The target is a glutaredoxin domain-containing protein from Bacteroidota.

Target sequence: MTKYIIRIALIFFVSISAFSQQKDIEFKIEDNDKTLSVICFNNSEVTQEVVLTLKEVKGLKGYSKPITKTLAPKSKINFIDLTYDYVYSYKLAYSKKPVITSEEKTKKLKEKNAHLLEDYTKINEGIVIFDDTECTRCSFATNFMMENNIDFKIVDISKNEENLKLMWKTIREKGLSLKVKTPVIMVNGEVSHSHNDLQQFLEGLK

Starting nanobody, numbered sequentially along the chain: EVQLVESGGGLVQAGGSLRLSCVASGIDIEDLAMAWYRQPPGNERDWVATIYRNIKLYADSVKGRFTVSRDNAKNTLYLQMNSLEPEDTATYYCWDYNLEIWGQGTLVTVSS

Folding the sequences together gives this model.
Amino acid sequence: MTKYIIRIALIFFVSISAFSQQKDIEFKIEDNDKTLSVICFNNSEVTQEVVLTLKEVKGLKGYSKPITKTLAPKSKINFIDLTYDYVYSYKLAYSKKPVITSEEKTKKLKEKNAHLLEDYTKINEGIVIFDDTECTRCSFATNFMMENNIDFKIVDISKNEENLKLMWKTIREKGLSLKVKTPVIMVNGEVSHSHNDLQQFLEGLK
Amino acid sequence: EVQLVESGGGLVQAGGSLRLSCVASGIDIEDLAMAWYRQPPGNERDWVATIYRNIKLYADSVKGRFTVSRDNAKNTLYLQMNSLEPEDTATYYCWDYNLEIWGQGTLVTVSS
Repeated sequence: MTKYIIRIALIFFVSISAFSQQKDIEFKIEDNDKTLSVICFNNSEVTQEVVLTLKEVKGLKGYSKPITKTLAPKSKINFIDLTYDYVYSYKLAYSKKPVITSEEKTKKLKEKNAHLLEDYTKINEGIVIFDDTECTRCSFATNFMMENNIDFKIVDISKNEENLKLMWKTIREKGLSLKVKTPVIMVNGEVSHSHNDLQQFLEGLK
Repeated sequence: EVQLVESGGGLVQAGGSLRLSCVASGIDIEDLAMAWYRQPPGNERDWVATIYRNIKLYADSVKGRFTVSRDNAKNTLYLQMNSLEPEDTATYYCWDYNLEIWGQGTLVTVSS
């Protein structure tokens, strides 16, 4: 009775402590009689560029220089297969660097800096852009602000008629020109449009 | 003086089609936001469709049946109405968002 309880208690909390320290990049070595397979796991949520270096290599064939491979999120790959005759030794070192795709970079910047205007009573606060998804000048402006870590809010005029009415109401209330070239941008309630040098205007927002 | 003049209304049987025109004078419509509204007998004006550059927006009741367009050379806004129903009977107005001006309207009567 007592011996059985002691065995259950020895299967204790070691696994919990070890599990909490899982690294983004993890190597596993599979020894299949005379062959070592060096397998790399990317346990992270981002694409990783990994450089594998073996040092003080003895008794292994097939390694000559550092190996670079790119691993997708939550993936594994075989870095290299090595062979040996009897005994072998090595030291394993690596470096990692996140690789952000253009699409992932754009999505991350969008989530950080670009927000839909949800409360229209706040239209006079900060930077608001009246955005048309097919407007090249509008895309240039939103990309500029995202890339320069400038927070802004979006009113999508291609989505519904109320947003388009709001844009024109804002223009009329400020007595601006009726000839509008998008984007229409508000900065702390000051509306402007038809910017001759849009990049110069955006630089002034930094 | 800026004027909007609608035309092309008339009597049509259910299932038929009409094309309405709105000719603008005194203002260039190329980059303006413009709309069609309609006023059924005894009711308020209801939004029908809007055009601004590449943006075309429609009321749910007319989607798939009506098409808004423009001809910049003729300074004219169009509404193509297909599969007309008796509930489409109304006076149709064009509207300019920028100046907030209305045309005089054109009557469309759809008989059953």

All structures and outcomes here are computed by a prediction model rather than measured, so real binding may differ.

The first round changes the binder's lysine 56 to arginine and leucine 57 to phenylalanine, both in the CDR2 loop. The pair is predicted to be advantageous and becomes the parent, the design on which further mutations are made. Leu57 rests against the target's Lys159 and Glu161, while the larger ring also reaches Ser158 and Asn160. Nearby, binder Thr50 meets target Glu161, and binder Asn54 gains a hydrogen bond to target Glu134. Position 56 has no steady contact in either form, so the ring is the likelier contributor, though it is not tested alone.

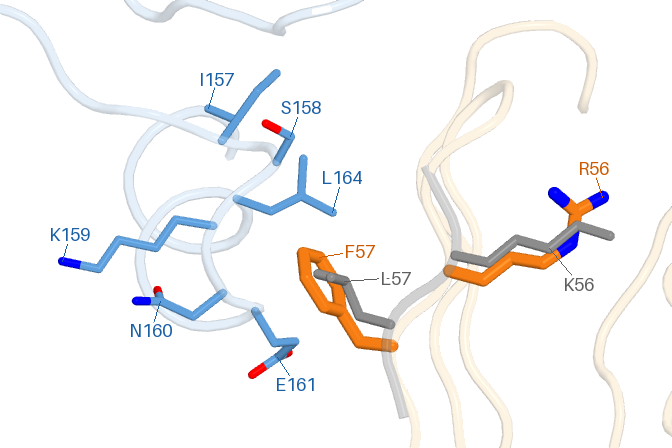
Leucine 57 to phenylalanine and lysine 56 to arginine near target Ile157 to Glu161 and Leu164, with old side chains gray, new ones orange and target residues blue. Dashes in these pictures mark polar contacts in a single prediction; only those that persist from model to model count as bonds in the text.

Next come aspartate 28 to glutamine in CDR1 and phenylalanine 57 to lysine. Together they are predicted to be severely damaging. The binder can no longer be placed confidently on the target, leaving no new contacts to inspect. Asp28 only grazes target Lys179 in the parent, whereas Phe57 covers target Ser158 through Glu161, a surface that a flexible, charged lysine may fit poorly.

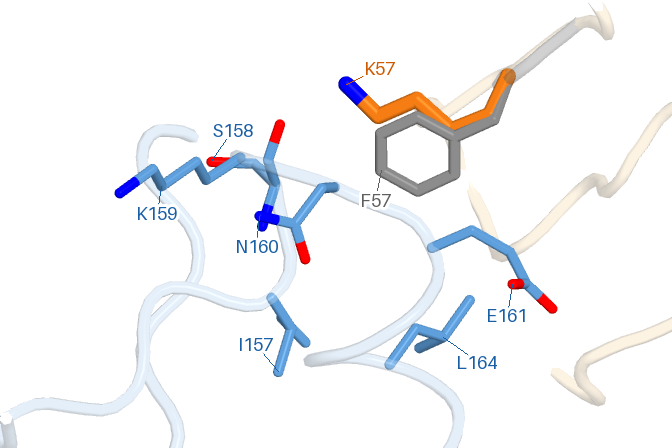
Phenylalanine 57 to lysine, laid onto the parent's pose beside target Ile157 to Glu161.

Round three tries asparagine 54 to arginine with phenylalanine 57 to tryptophan, and the prediction is strongly damaging. No reliable complex emerges. Both CDR2 side chains grow, so arginine might disturb the spot where Asn54 bonds to target Glu134, or tryptophan might overfill the space beside the target's loop.

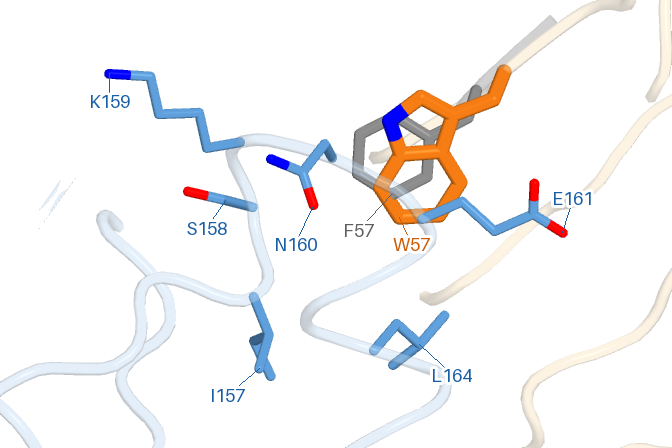
Phenylalanine 57 to tryptophan, with target Ile157 to Glu161 and Leu164.

Changing methionine 34 to leucine in CDR1 and asparagine 54 to serine in CDR2 is predicted to be highly advantageous, and both mutations join the parent. The contacts do not readily explain why. Position 34 has no steady target partner before or after, and Ser54 only brushes target Glu134. Binder Asn98 moves its hydrogen bond from the target backbone at Leu178 to Ser177, while binder Thr50 and Arg53 lose their holds on target Glu161 and Val180, respectively.

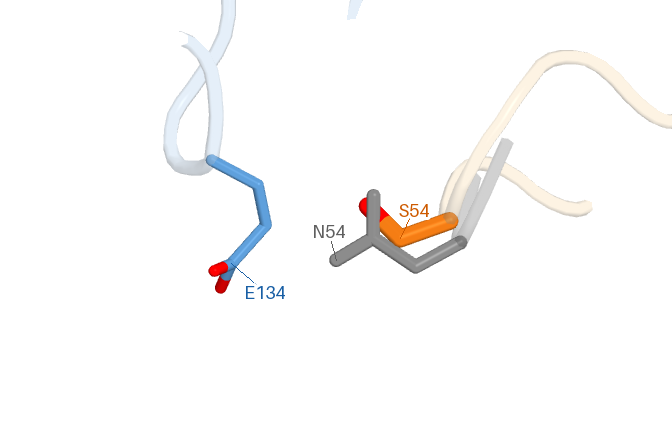
Asparagine 54 to serine beside target Glu134, with the old binder laid onto the new pose.

The fifth round pairs isoleucine 27 to valine in CDR1 with arginine 53 to tryptophan in CDR2. This is predicted to be very damaging. Arg53 donates a hydrogen bond to target Thr182, but tryptophan finds no lasting partner, and the neighboring binder Tyr52 loses contact with target Ile157. Valine also gives up Ile27's faint touch on target Leu178. A bulky ring at 53 may unsettle CDR2, although either mutation could contribute.

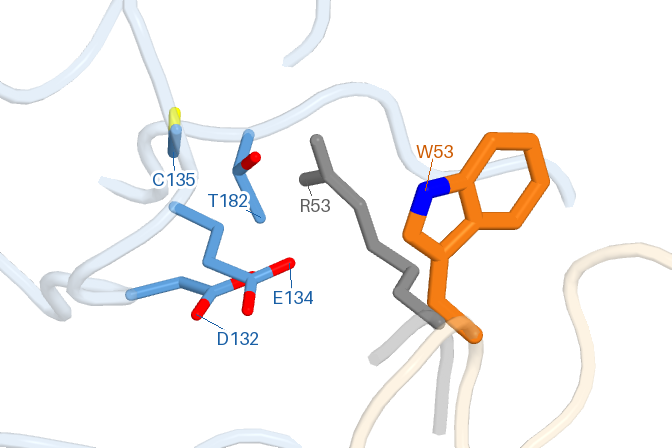
Arginine 53 to tryptophan near target Asp132, Glu134, Cys135 and Thr182.

Leucine 32 to valine in CDR1 and tyrosine 52 to arginine in CDR2 follow, with a heavily damaging predicted effect. The model cannot settle on a binding arrangement. In the parent, Leu32 just skims target Leu178, but Tyr52 nestles against the target's Ile157, Leu164, Met167 and Trp168. That greasy patch suits an aromatic ring and probably offers little to compensate for burying arginine's charge.

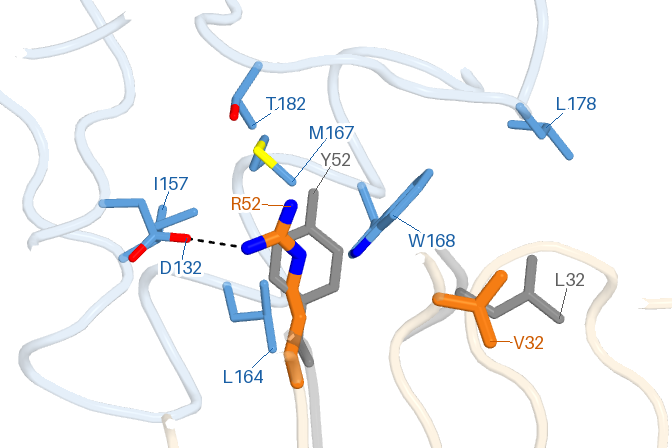
Tyrosine 52 to arginine and leucine 32 to valine, with target residues including Ile157, Leu164, Met167, Trp168 and Leu178.

Round seven makes a single CDR2 mutation, isoleucine 55 to tryptophan, which is predicted to be strongly damaging. Isoleucine fits against target Asp132, Ile157 and Ser158. Tryptophan keeps Ser158, reaches Glu134 and hydrogen bonds to Asp132, but leaves Ile157. Elsewhere, packing is lost between binder Phe57 and target Leu164, and between binder Tyr97 and target Glu161. Even a new salt bridge from binder Arg53 to target Asp132 does not rescue it, suggesting that added polar contacts cannot repay a disrupted fit here.

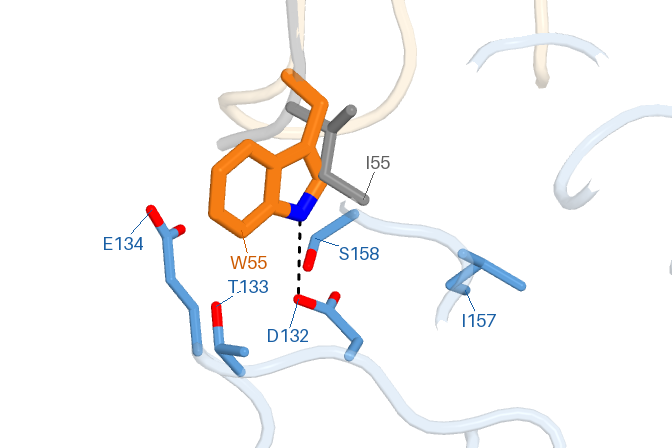
Isoleucine 55 to tryptophan among target Asp132, Thr133, Glu134, Ile157 and Ser158.

With tyrosine 52 to phenylalanine and phenylalanine 57 back to leucine, the predicted result is very damaging. Phe52 retains the target's Leu164, Met167 and Trp168 but trades Ile157 for Thr182. Leu57 keeps target Lys159 and Glu161 while letting go of Ser158, Asn160 and Leu164. Removing the tyrosine hydroxyl may shift the ring just as CDR2 loses coverage farther along, but this round cannot separate the two effects.

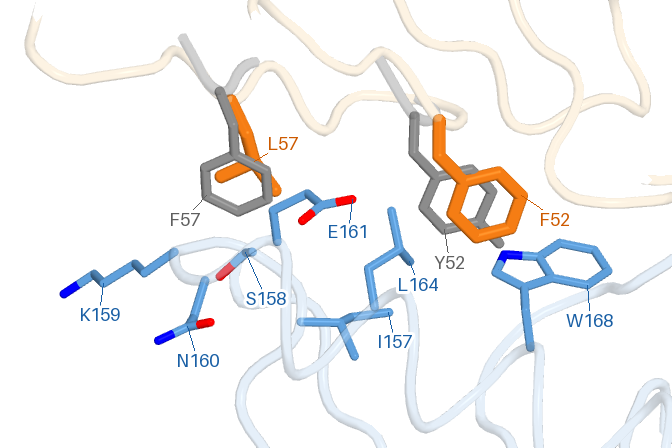
Tyrosine 52 to phenylalanine and phenylalanine 57 to leucine, facing target Ile157 to Glu161, Leu164 and Trp168.

The ninth round combines phenylalanine 57 to leucine with asparagine 98 to alanine in CDR3. The pair is predicted to be tolerated, with essentially no change, and the parent stays. Leu57 again covers less surface. Ala98 keeps target Trp168 and swaps the hydrogen bond to Ser177 for contact with Leu178, while binder Tyr37 and Trp95 pick up target Lys165. These gains may offset the smaller leucine, or the ring at 57 may matter only modestly, which would point to Tyr52 as the costlier loss in round eight.

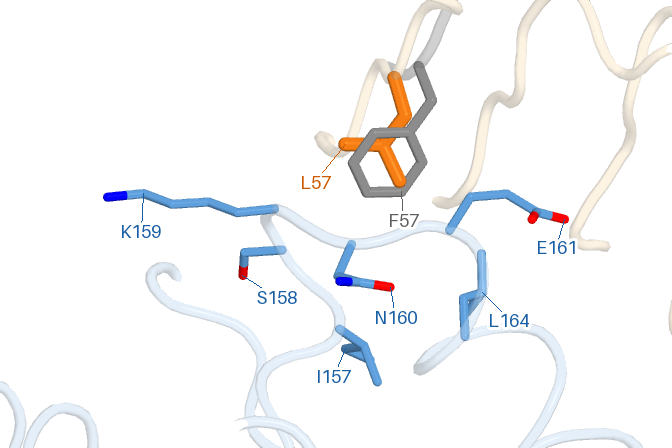
Phenylalanine 57 to leucine alongside target Ile157 to Glu161 and Leu164.

On its own, asparagine 98 to leucine is predicted to be advantageous, and it is carried forward. Asparagine touches target Trp168 and bonds to the backbone of Ser177, whereas leucine lies against Trp168, Leu176 and Leu178. The design improves despite losing that bond and the one from binder Arg53 to target Thr182. The likely reason is that this part of the target is largely hydrophobic, so covering it with a nonpolar side chain is worth more than a bond that water could also supply.

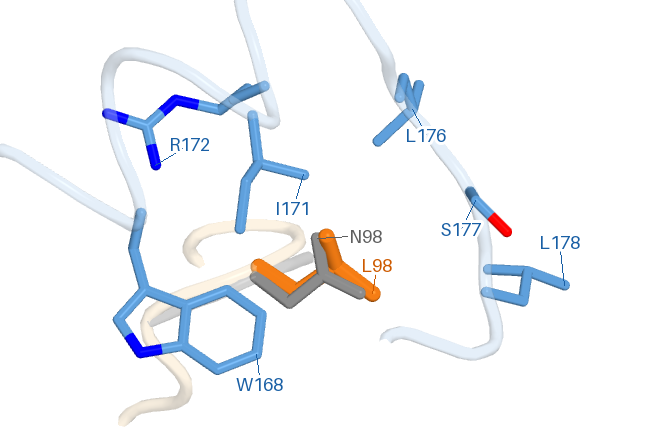
Asparagine 98 to leucine amid target Trp168, Ile171, Arg172 and Leu176 to Leu178.

Round eleven changes threonine 50 to isoleucine and arginine 53 to alanine, both in CDR2. The prediction is damaging. Ile50 turns a glancing contact with target Glu161 into firmer packing, while Ala53 loses arginine's light touch on target Val180, Lys181 and Thr182. Pressing a nonpolar group against a charged residue may carry a cost, or arginine's loose contacts may be useful.

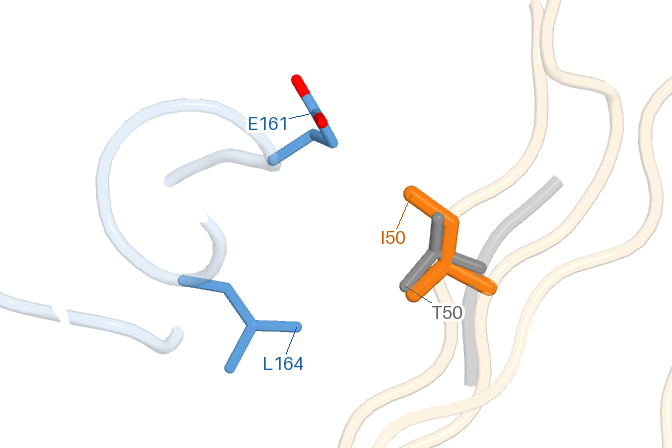
Threonine 50 to isoleucine next to target Glu161 and Leu164.

Alanine 33 to proline in CDR1, together with tyrosine 97 to phenylalanine in CDR3, is predicted to be severely damaging. Proline still meets target Trp168. Phe97, lacking a hydroxyl, loses the hydrogen bond to target Glu161 and exchanges Trp168 for Leu164. Binder Trp47 and Thr50 now bond to that glutamate, but binder Leu98 and Leu99 slip off target Leu176 and Leu178, respectively. The hydroxyl may help position CDR3, though proline's rigid backbone could also be responsible.

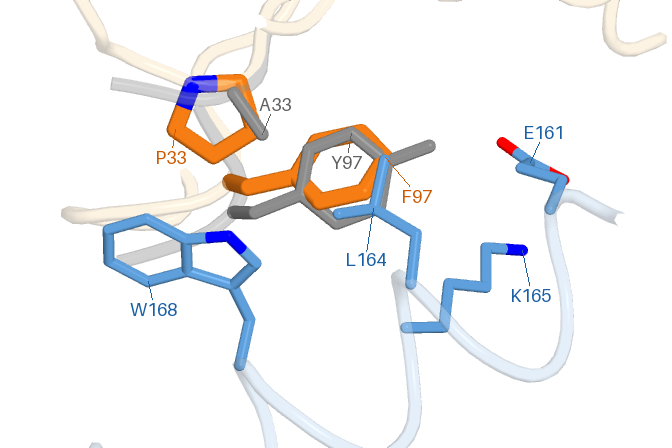
Tyrosine 97 to phenylalanine and alanine 33 to proline, with target Glu161, Leu164, Lys165 and Trp168.

The thirteenth round tests tyrosine 52 to arginine alone, and it is predicted to be highly damaging. Of the hydrophobic target patch under the tyrosine, arginine retains only Leu164, abandoning Ile157, Met167 and Trp168. Binder Leu99 also parts from target Leu178. This mutation is enough for a large setback without the change at 32 made in round six, supporting the idea that Tyr52 is an anchor.

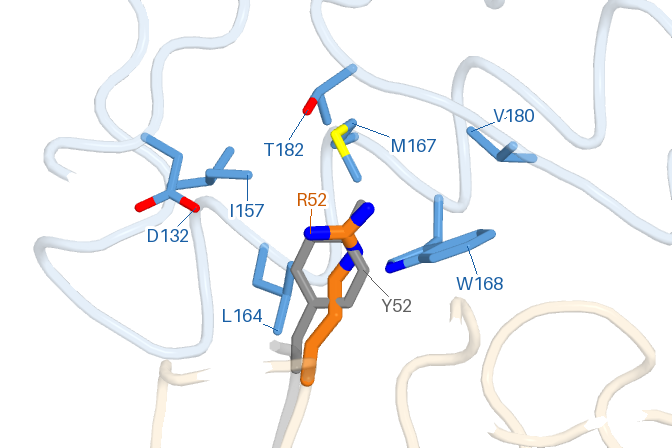
Tyrosine 52 to arginine, with target residues including Ile157, Leu164, Met167 and Trp168.

Next are threonine 50 to aspartate and phenylalanine 57 to glutamate, a combination predicted to be strongly damaging. It yields no trustworthy placement of the binder. Both positions lie near target Glu161 and Leu164 in the parent, so the new acids would plausibly repel the glutamate and make poor neighbors for the leucine.

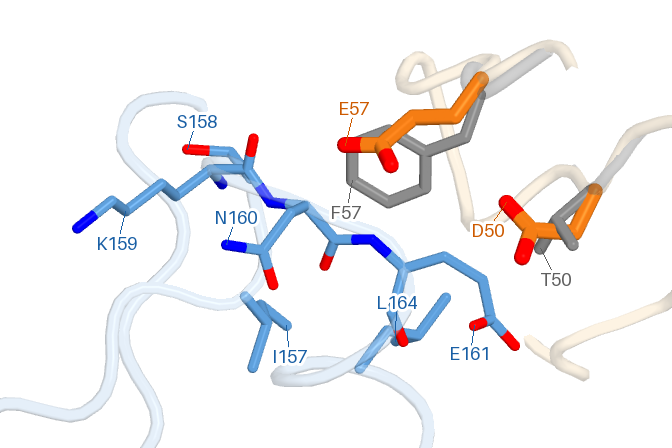
Phenylalanine 57 to glutamate and threonine 50 to aspartate, laid onto the parent's pose by target Ile157 to Glu161 and Leu164.

Round fifteen brings isoleucine 27 to histidine and tyrosine 97 to glutamate. The expected effect is very damaging. His27 loses a marginal contact with target Leu178. Glu97 still touches target Lys165 and Trp168, and its backbone still bonds to Arg172, but it puts a negative charge beside Glu161, where tyrosine offers a hydrogen bond. Repulsion is a reasonable explanation, and binder Leu98 also loses target Leu176.

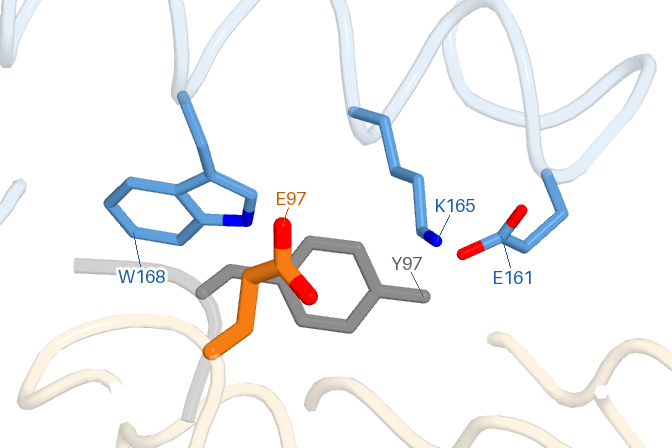
Tyrosine 97 to glutamate beside target Glu161, Lys165 and Trp168.

Mutating alanine 33 to phenylalanine and phenylalanine 57 to tyrosine is predicted to be severely damaging. The binder's position becomes uncertain. Ala33 already reaches target Trp168 with just a methyl group, so a full ring may collide with it. The added hydroxyl at 57, near the target's Ser158 to Glu161 stretch, cannot be ruled out either.

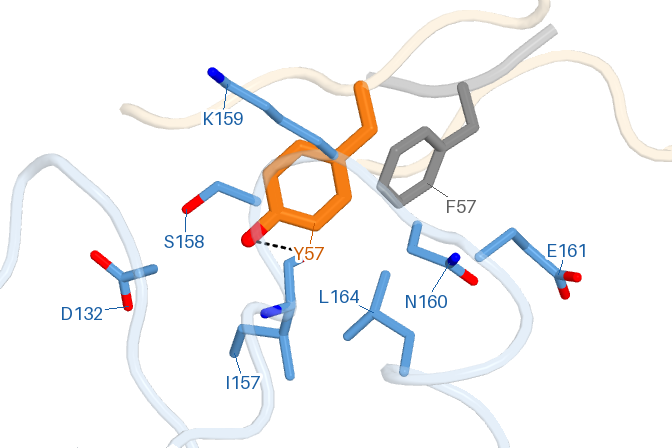
Phenylalanine 57 to tyrosine near target Asp132, Ile157 to Glu161 and Leu164.

The best design overall is the parent from round ten, which has a confidently modelled interface and is predicted to be far better than the start. It carries methionine 34 to leucine, asparagine 54 to serine, lysine 56 to arginine, leucine 57 to phenylalanine and asparagine 98 to leucine.

Final sequence: EVQLVESGGGLVQAGGSLRLSCVASGIDIEDLALAWYRQPPGNERDWVATIYRSIRFYADSVKGRFTVSRDNAKNTLYLQMNSLEPEDTATYYCWDYLLEIWGQGTLVTVSS

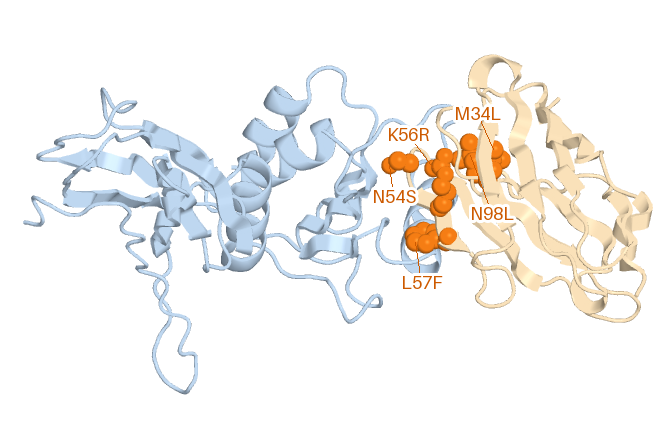
The whole final complex, with the target pale blue, the binder pale orange and side chains that differ from the start as orange spheres.

For this target, the predictions favor a binder that covers the hydrophobic helix face around Leu164, Met167 and Trp168, along with the loops on either side. That means tyrosine at binder position 52, a small alanine at 33, and leucines at 98 and 99 against the target's Leu178 loop. At the other end, isoleucine at 55 and phenylalanine at 57 suit the target's Ile157 to Glu161 stretch, though leucine at 57 is tolerated in one pairing.

The favored polar contacts run from binder Tyr97 to target Glu161, from binder Glu100 to target Arg172, and from the compact binder Ser54 to target Glu134, a hydrogen bond in the final model. The binder's framework Trp47 also rests on target Glu161.

The clearest things to avoid are arginine at 52 and tryptophan at 55, each predicted to be damaging alone. Paired mutations suggest further caution about acids facing target Glu161, extra bulk at 33, 54 or 57, replacing Arg53, and removing the hydroxyl from Tyr52 or Tyr97.